The target is a 2Fe-2S iron-sulfur cluster binding domain-containing protein from Alphaproteobacteria.

Target sequence: MPKVVIHYAGKTYEANVPTGMSVLIGASMCGLEELGFGDCGGNLVCATCHVRVNSGTFSAMKYDEQLTLDTLPQTFANSRMACQLRVSEDCDVEWMGAHR

Starting binder sequence: SIRRMLRRLRRLVVRMLERPGDRELAREFRRIVEEFAEHPGDNEERRFIAMMGEHIVERIEEHRVSRSLMRELLRLLDLVLER

Folding the sequences together gives this model.
Amino acid sequence: MPKVVIHYAGKTYEANVPTGMSVLIGASMCGLEELGFGDCGGNLVCATCHVRVNSGTFSAMKYDEQLTLDTLPQTFANSRMACQLRVSEDCDVEWMGAHR
Amino acid sequence: SIRRMLRRLRRLVVRMLERPGDRELAREFRRIVEEFAEHPGDNEERRFIAMMGEHIVERIEEHRVSRSLMRELLRLLDLVLER
């Protein structure tokens, strides 16, 4: 099972997830939901699963993900929504926090 | 059999997504998850299904049911059952 590494607030969280599952599930299984990760349940209506991709291979961003990112006050070239990131190999992301 | 149990679990997840907050469905889900988690075997995906199931049961007990977790469990059940 691929490993998902998630950095937040100087800490590193890890989860192994089956291929085809999302980075959001990885975050949920390693306890980041308790910190506000994915509050909208992965429906692309809020910013609580905004991550920056440090490494990993993911499909191209779809239009609804782009629209959601466009609503955020600050994004980066490597910004993605974790619920849209389907895991196929080991990956590393940074969570931007529940307030971003 | 394991596949029969997985199909039961899948049907239950679909119903739970249709009827959020149904306590009878939640109790049945807990029972099936507990039975499945006792003996998932060496299969990594079955062990992950058990962990997701247990995580969802904890969320139900805390009154914080996540539709996203339920949908992802459904996705994994579909992937496993397609084999």

All structures and binding effects described here are predicted by computation, not measured.

## Variant 1: positions 72 and 76

The binder's helix 4 takes two mutations, E to R at position 72 and L to N at position 76. The predicted interaction with the target is greatly weakened, and the starting design stays.

Binder E72 forms a salt bridge with target R86 and a hydrogen bond to the backbone of target S22, while binder L76 rests on target P18 and M21. The variant has no reliable pose. Arginine would bring a like charge toward R86, and asparagine a polar group to a nonpolar patch, so either could be responsible.

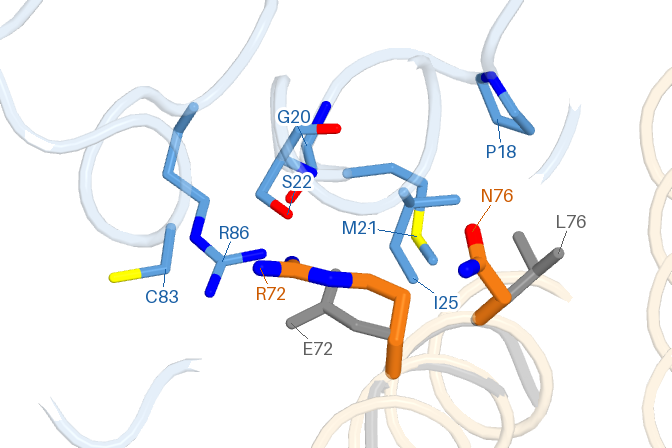
E72R and L76N overlaid on the earlier pose near target P18, M21, S22 and R86, with old side chains gray, new ones orange and target residues blue. Each close-up shows one of several predicted models, with close polar atoms joined by dashes; some don't hold up in repeat predictions, and the text doesn't count them.

## Variant 2: positions 52 and 69

This variant combines M to E at position 52 with L to M at position 69. Its predicted affinity declines steeply, and both mutations are dropped.

Binder M52, in helix 3, lies against target M21, I25 and M29, whereas L69 only grazes the target. No dependable pose emerges. Burying a charge in that hydrophobic patch is the likelier problem, though the pair does not separate the effects.

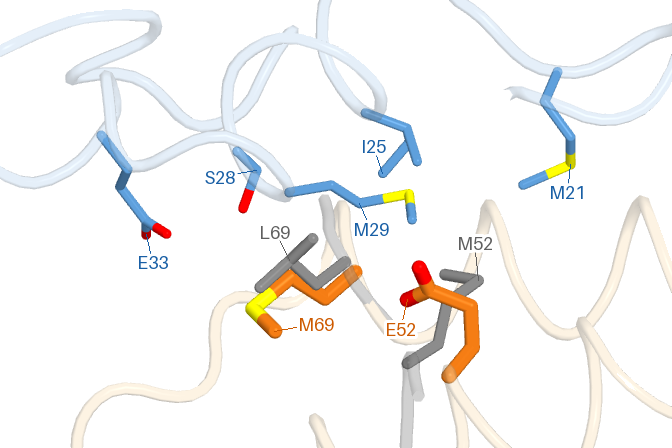
M52E and L69M beside target M21, I25, S28, M29 and E33.

## Variant 3: positions 76 and 79

Given L to I at position 76 and L to R at position 79, the variant is expected to bind about as well as the starting design, which is retained.

Binder I76 still touches target P18 but loses M21. R79 hydrogen-bonds to the backbone of target T19, which leucine only brushed. Elsewhere, binder H55 gains a hydrogen bond to target S28, and R64 loses its salt bridge to target E34. Gains and losses may cancel.

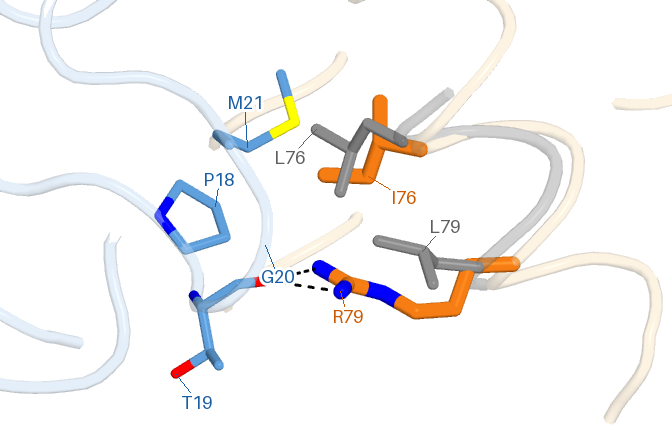
L76I and L79R beside target P18, T19, G20 and M21.

## Variant 4: position 44

With E to Q at position 44, predicted affinity is similar to that of the starting design, and the mutation is not adopted.

Both side chains lie against target M1, suggesting that this contact needs no negative charge. The links from binder R64 to target E34 and binder R71 to target N43 disappear, but so does a possible repulsion between binder E62 and target E34.

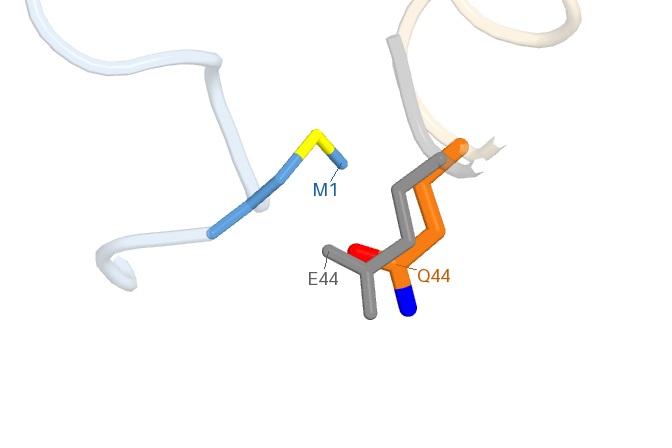
E44Q beside target M1.

## Variant 5: positions 48 and 59

A variant with F to L at position 48 and R to L at position 59 should come out behind the starting design, which remains in place.

Binder F48 covers target M1, V17, P18, I25 and M29, and R59 forms a salt bridge with target E33. The new pose is uncertain. Leucine offers less surface than the aromatic ring and cannot pair with an acid, so both mutations are plausible costs.

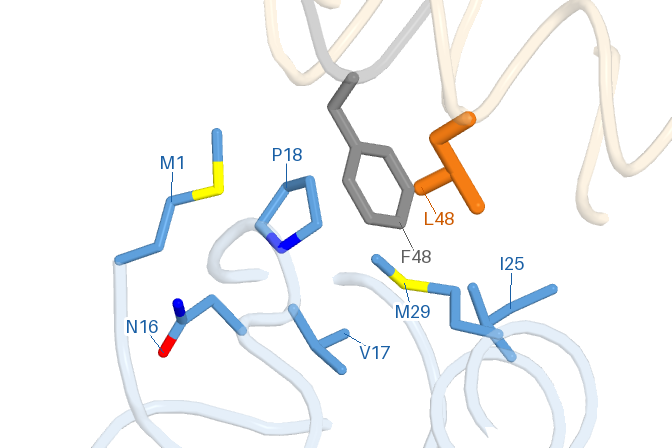
F48L among target M1, V17, P18, I25 and M29.

## Variant 6: position 48

For F to W at position 48, the computed change in binding is a decrease, so phenylalanine stays.

Tryptophan keeps the ring's packing partners and adds a hydrogen bond to the backbone of target N16. Farther away, however, binder S68 stops packing on target G41, and binder R71 loses its bond to target N43. The larger ring may shift the binder, showing how a local gain can accompany a poorer overall fit.

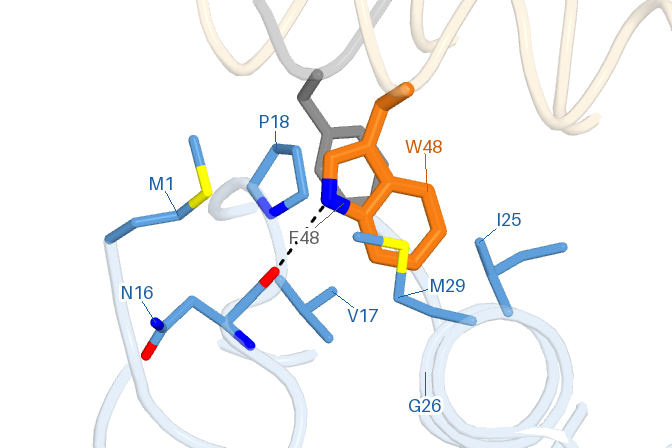
F48W among target M1, N16, V17, P18, I25 and M29.

## Variant 7: positions 48 and 76

In the variant with F to A at position 48 and L to M at position 76, the modelled interaction is much weaker. Neither mutation is kept.

No trustworthy pose is found. Methionine preserves the hydrophobic character of binder L76, but alanine removes the whole ring that covered target V17, P18 and I25. The resulting gap is the more probable cause, although it is not isolated here.

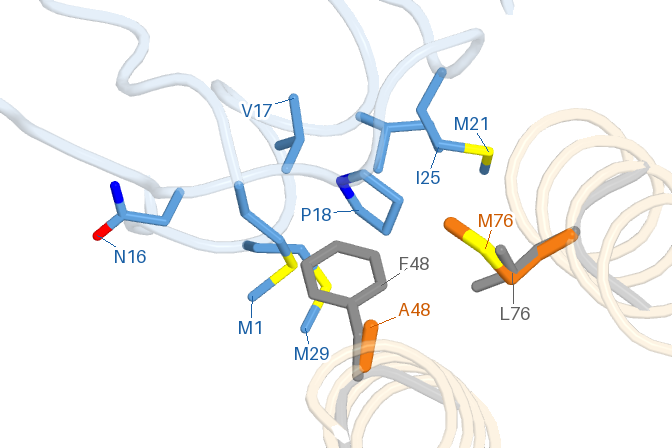
F48A and L76M overlaid on the earlier pose near target V17, P18, M21, I25 and M29.

## Variant 8: position 44

With Y replacing E at position 44, predicted affinity declines, and the starting design stands.

Tyrosine keeps the contact with target M1 and reaches P18 as well, while binder R59 no longer packs against target E33. These changes do not clearly explain the decline. Since glutamine is tolerated here, bulk is a better suspect than loss of charge.

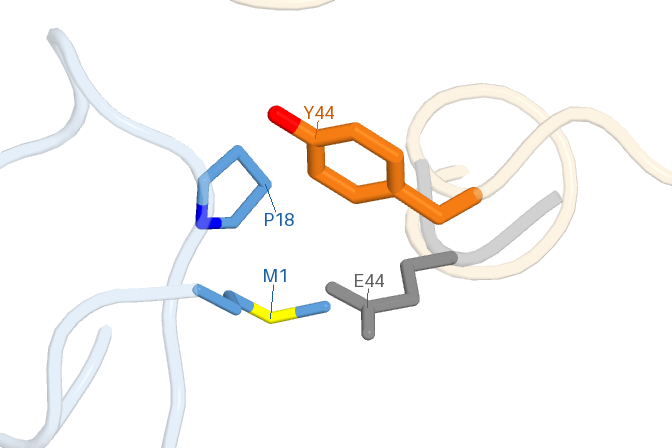
E44Y beside target M1 and P18.

## Variant 9: positions 72 and 75

Given E to R at position 72 and R to K at position 75, the variant is expected to fall far short of the starting design and is set aside.

Its pose cannot be placed with confidence. Binder R75 already sits close to the like charge of target R86. Lysine keeps that charge, and R72 would turn the neighboring salt bridge into further repulsion. Variant 1 shares E72R, which casts suspicion on that mutation.

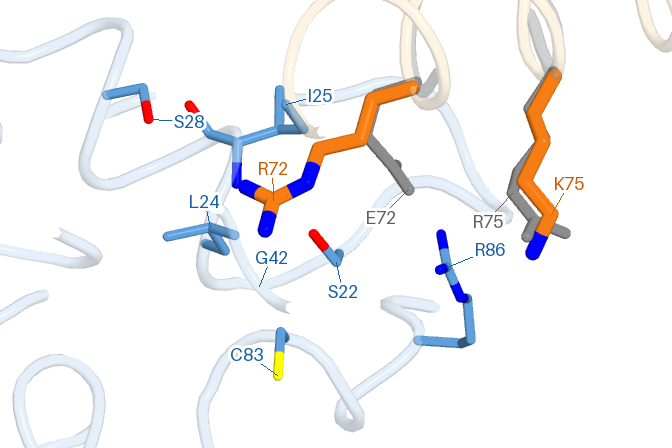
E72R and R75K overlaid on the earlier pose near target S22, I25 and R86.

## Variant 10: position 51

With M to R at position 51, predicted affinity is higher than that of the starting design. This becomes the best design so far, and R51 is carried forward.

Binder M51 only skims target M29, whereas arginine packs against it. Arginine's long hydrocarbon stem can cover a nonpolar neighbor while its charged tip stays in water, which may suit this spot. No new salt bridge is seen.

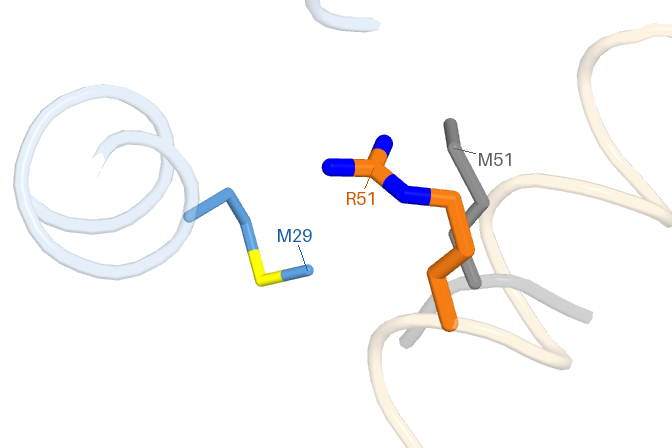
M51R beside target M29.

## Variant 11: positions 45 and 51

Combining E to L at position 45 with R to V at position 51 should put the variant behind the best design so far. E45 and R51 remain.

Binder L45 touches target P18 and V51 touches target M29, like the residues they replace, but binder F48 loses target V17. Evidently, contact with M29 does not guarantee a gain. The mutations may disturb how helix 3 sits, and their shares are unknown.

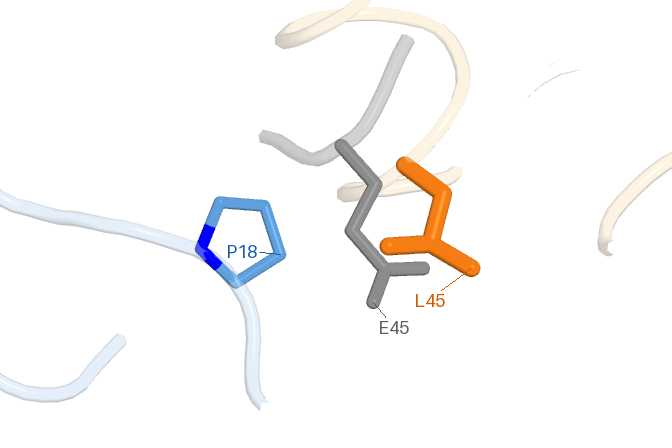
E45L beside target P18.

## Variant 12: positions 67 and 76

For R to K at position 67 with L to F at position 76, computed binding decreases, and the pair is discarded.

Neither residue at binder position 67 contacts the target steadily. F76 keeps leucine's partners, target P18 and M21. Binder H55 gains a bond to the backbone of target S28, but F48 loses target V17 and M29, and R71 loses target N43. The added ring may crowd the patch it shares with F48.

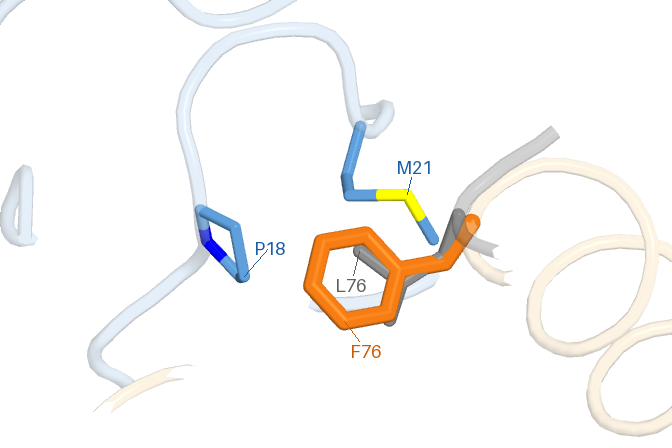
L76F beside target P18 and M21.

## Variant 13: position 72

In the variant with E to Y at position 72, the predicted interaction is severely weakened. Glutamate is retained.

Binder E72 bonds to the backbone of target S22, packs against I25 and pairs with R86. With tyrosine, no reliable pose remains. This single mutation shows that the position is sensitive even without an added positive charge, probably because it needs the size and charge of a carboxylate.

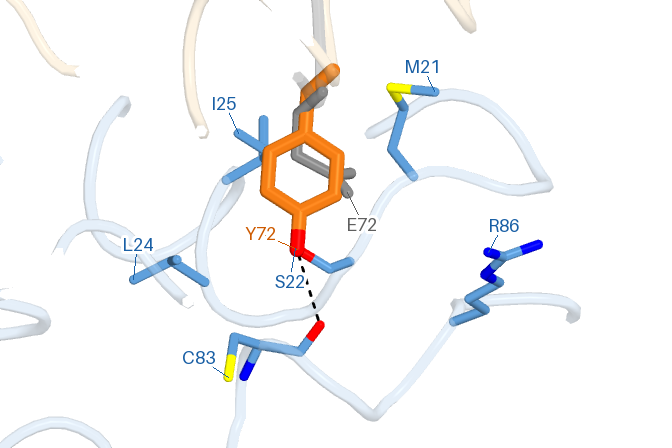
E72Y among target M21, S22, I25 and R86.

## Variant 14: positions 44 and 75

The mutations are E to R at position 44 and R to K at position 75. Predicted affinity declines, leaving the best design so far unchanged.

Binder R44 still lies against target M1. K75 touches target R86 but gives up arginine's packing on target M21 and its hydrogen bond to the G20 backbone. Losing contacts while remaining positive could be costly, though R44 may also contribute.

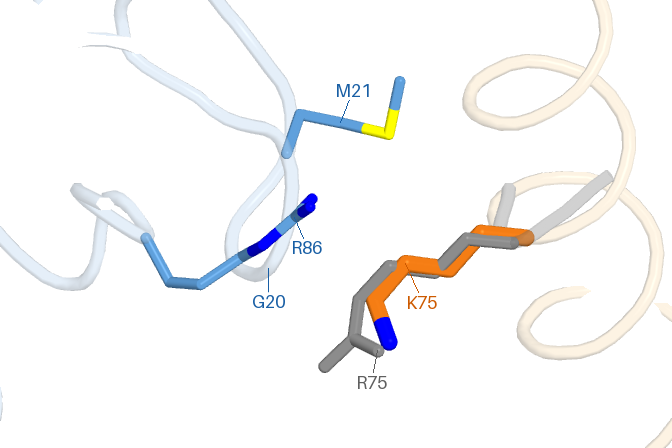
R75K beside target G20, M21 and R86.

## Variant 15: positions 59 and 72

Given R to F at position 59 and E to K at position 72, the variant is expected to bind far more weakly than the best design so far. Neither is adopted.

The pair removes the binder's salt bridges to target E33 and R86, and the pose becomes uncertain. Position 59's share is unresolved, but every replacement of E72 has accompanied a large predicted loss.

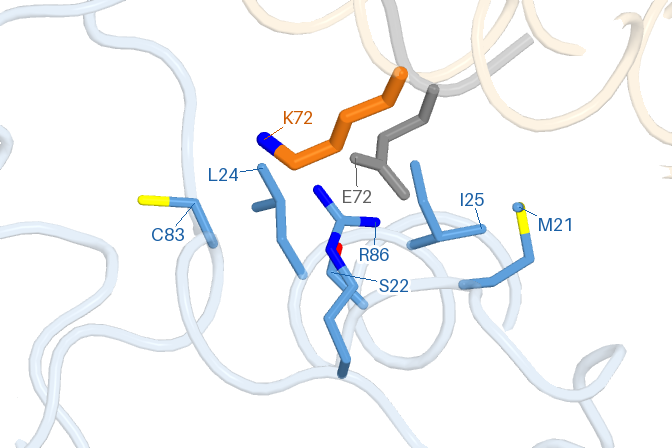
E72K overlaid on the earlier pose near target S22, I25 and R86.

## Variant 16: positions 68 and 69

With S to A at position 68 and L to M at position 69, predicted affinity is higher than that of the best design so far. Both mutations join R51.

In the preceding design, binder S68 and L69 barely reach the target. Now A68 packs against target G41, and M69 against target I25. Small, helix-favoring alanine may fit closely against the glycine loop, while flexible methionine may adapt to the hydrophobic surface. Neither can take sole credit, but tolerance of M69 here points toward M52E as the problem in variant 2.

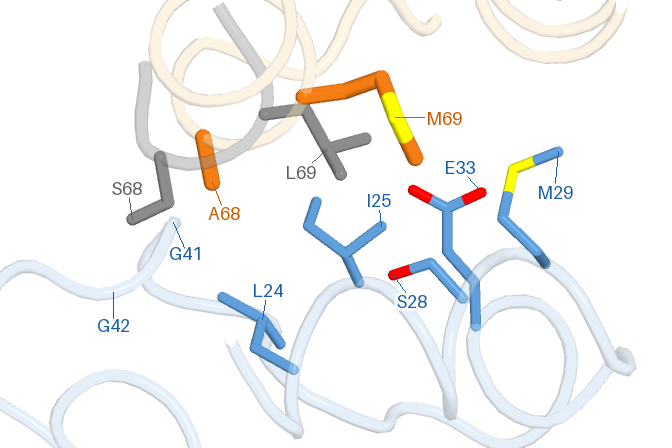
S68A and L69M near target L24, I25, G41 and G42.

## Variant 17: positions 22 and 75

A variant with D to S at position 22 and R to E at position 75 should come out ahead of the best design so far. Both mutations are kept.

Binder position 22 lies in a loop with no steady target contact before or after. E75 gives up arginine's bond to the target G20 backbone but replaces a like-charge encounter with a salt bridge to target R86. Binder E72 gains contacts with target S22, and A68 trades packing on target G41 for a backbone hydrogen bond. The charge reversal is the likely driver, though it is not tried alone.

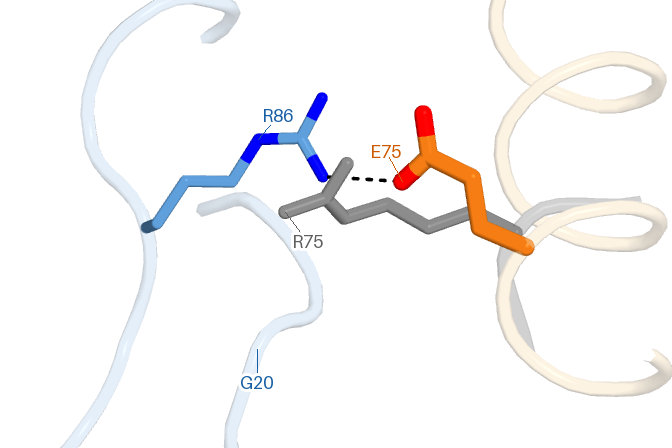
R75E beside target G20 and R86.

## The resulting design

The best design overall carries D22S, M51R, S68A, L69M and R75E. It is predicted to bind far better than the start, with a confidently modelled interface.

Final binder sequence: SIRRMLRRLRRLVVRMLERPGSRELAREFRRIVEEFAEHPGDNEERRFIARMGEHIVERIEEHRVSRAMMRELLELLDLVLER

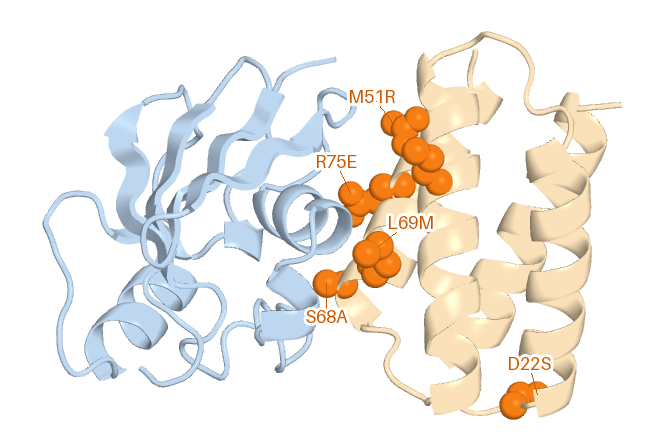
The final complex, with the target pale blue, the binder pale orange and side chains that differ from the start as orange spheres.

## What this target wants from a binder

The predictions favor a closely fitted hydrophobic center, with binder F48, M52, M69 and L76 covering target V17, P18, M21, I25 and M29. Phenylalanine fares best among the residues tried at 48, and a medium-sized aliphatic side chain suits 76. Small A68 fits beside target G41. Arginine is favored at 51, although its contact with M29 is not evident in the final model.

Around this center, they favor complementary charges. Binder E72, the most clearly sensitive position, holds target S22 and R86, and E75 offers R86 another acidic partner. Binder R59 and R64 meet the target's acidic E33 and E34, supported by hydrogen bonds from binder H55 to target E33 and binder R71 to target N43.

The predictions argue against replacing E72, placing positive charge near target R86, burying an acid at 52, or enlarging the side chains at 44, 48 and 76. Several of these lessons rest on paired mutations and remain inferences. An extra contact seems to help only when the rest of the interface stays well seated.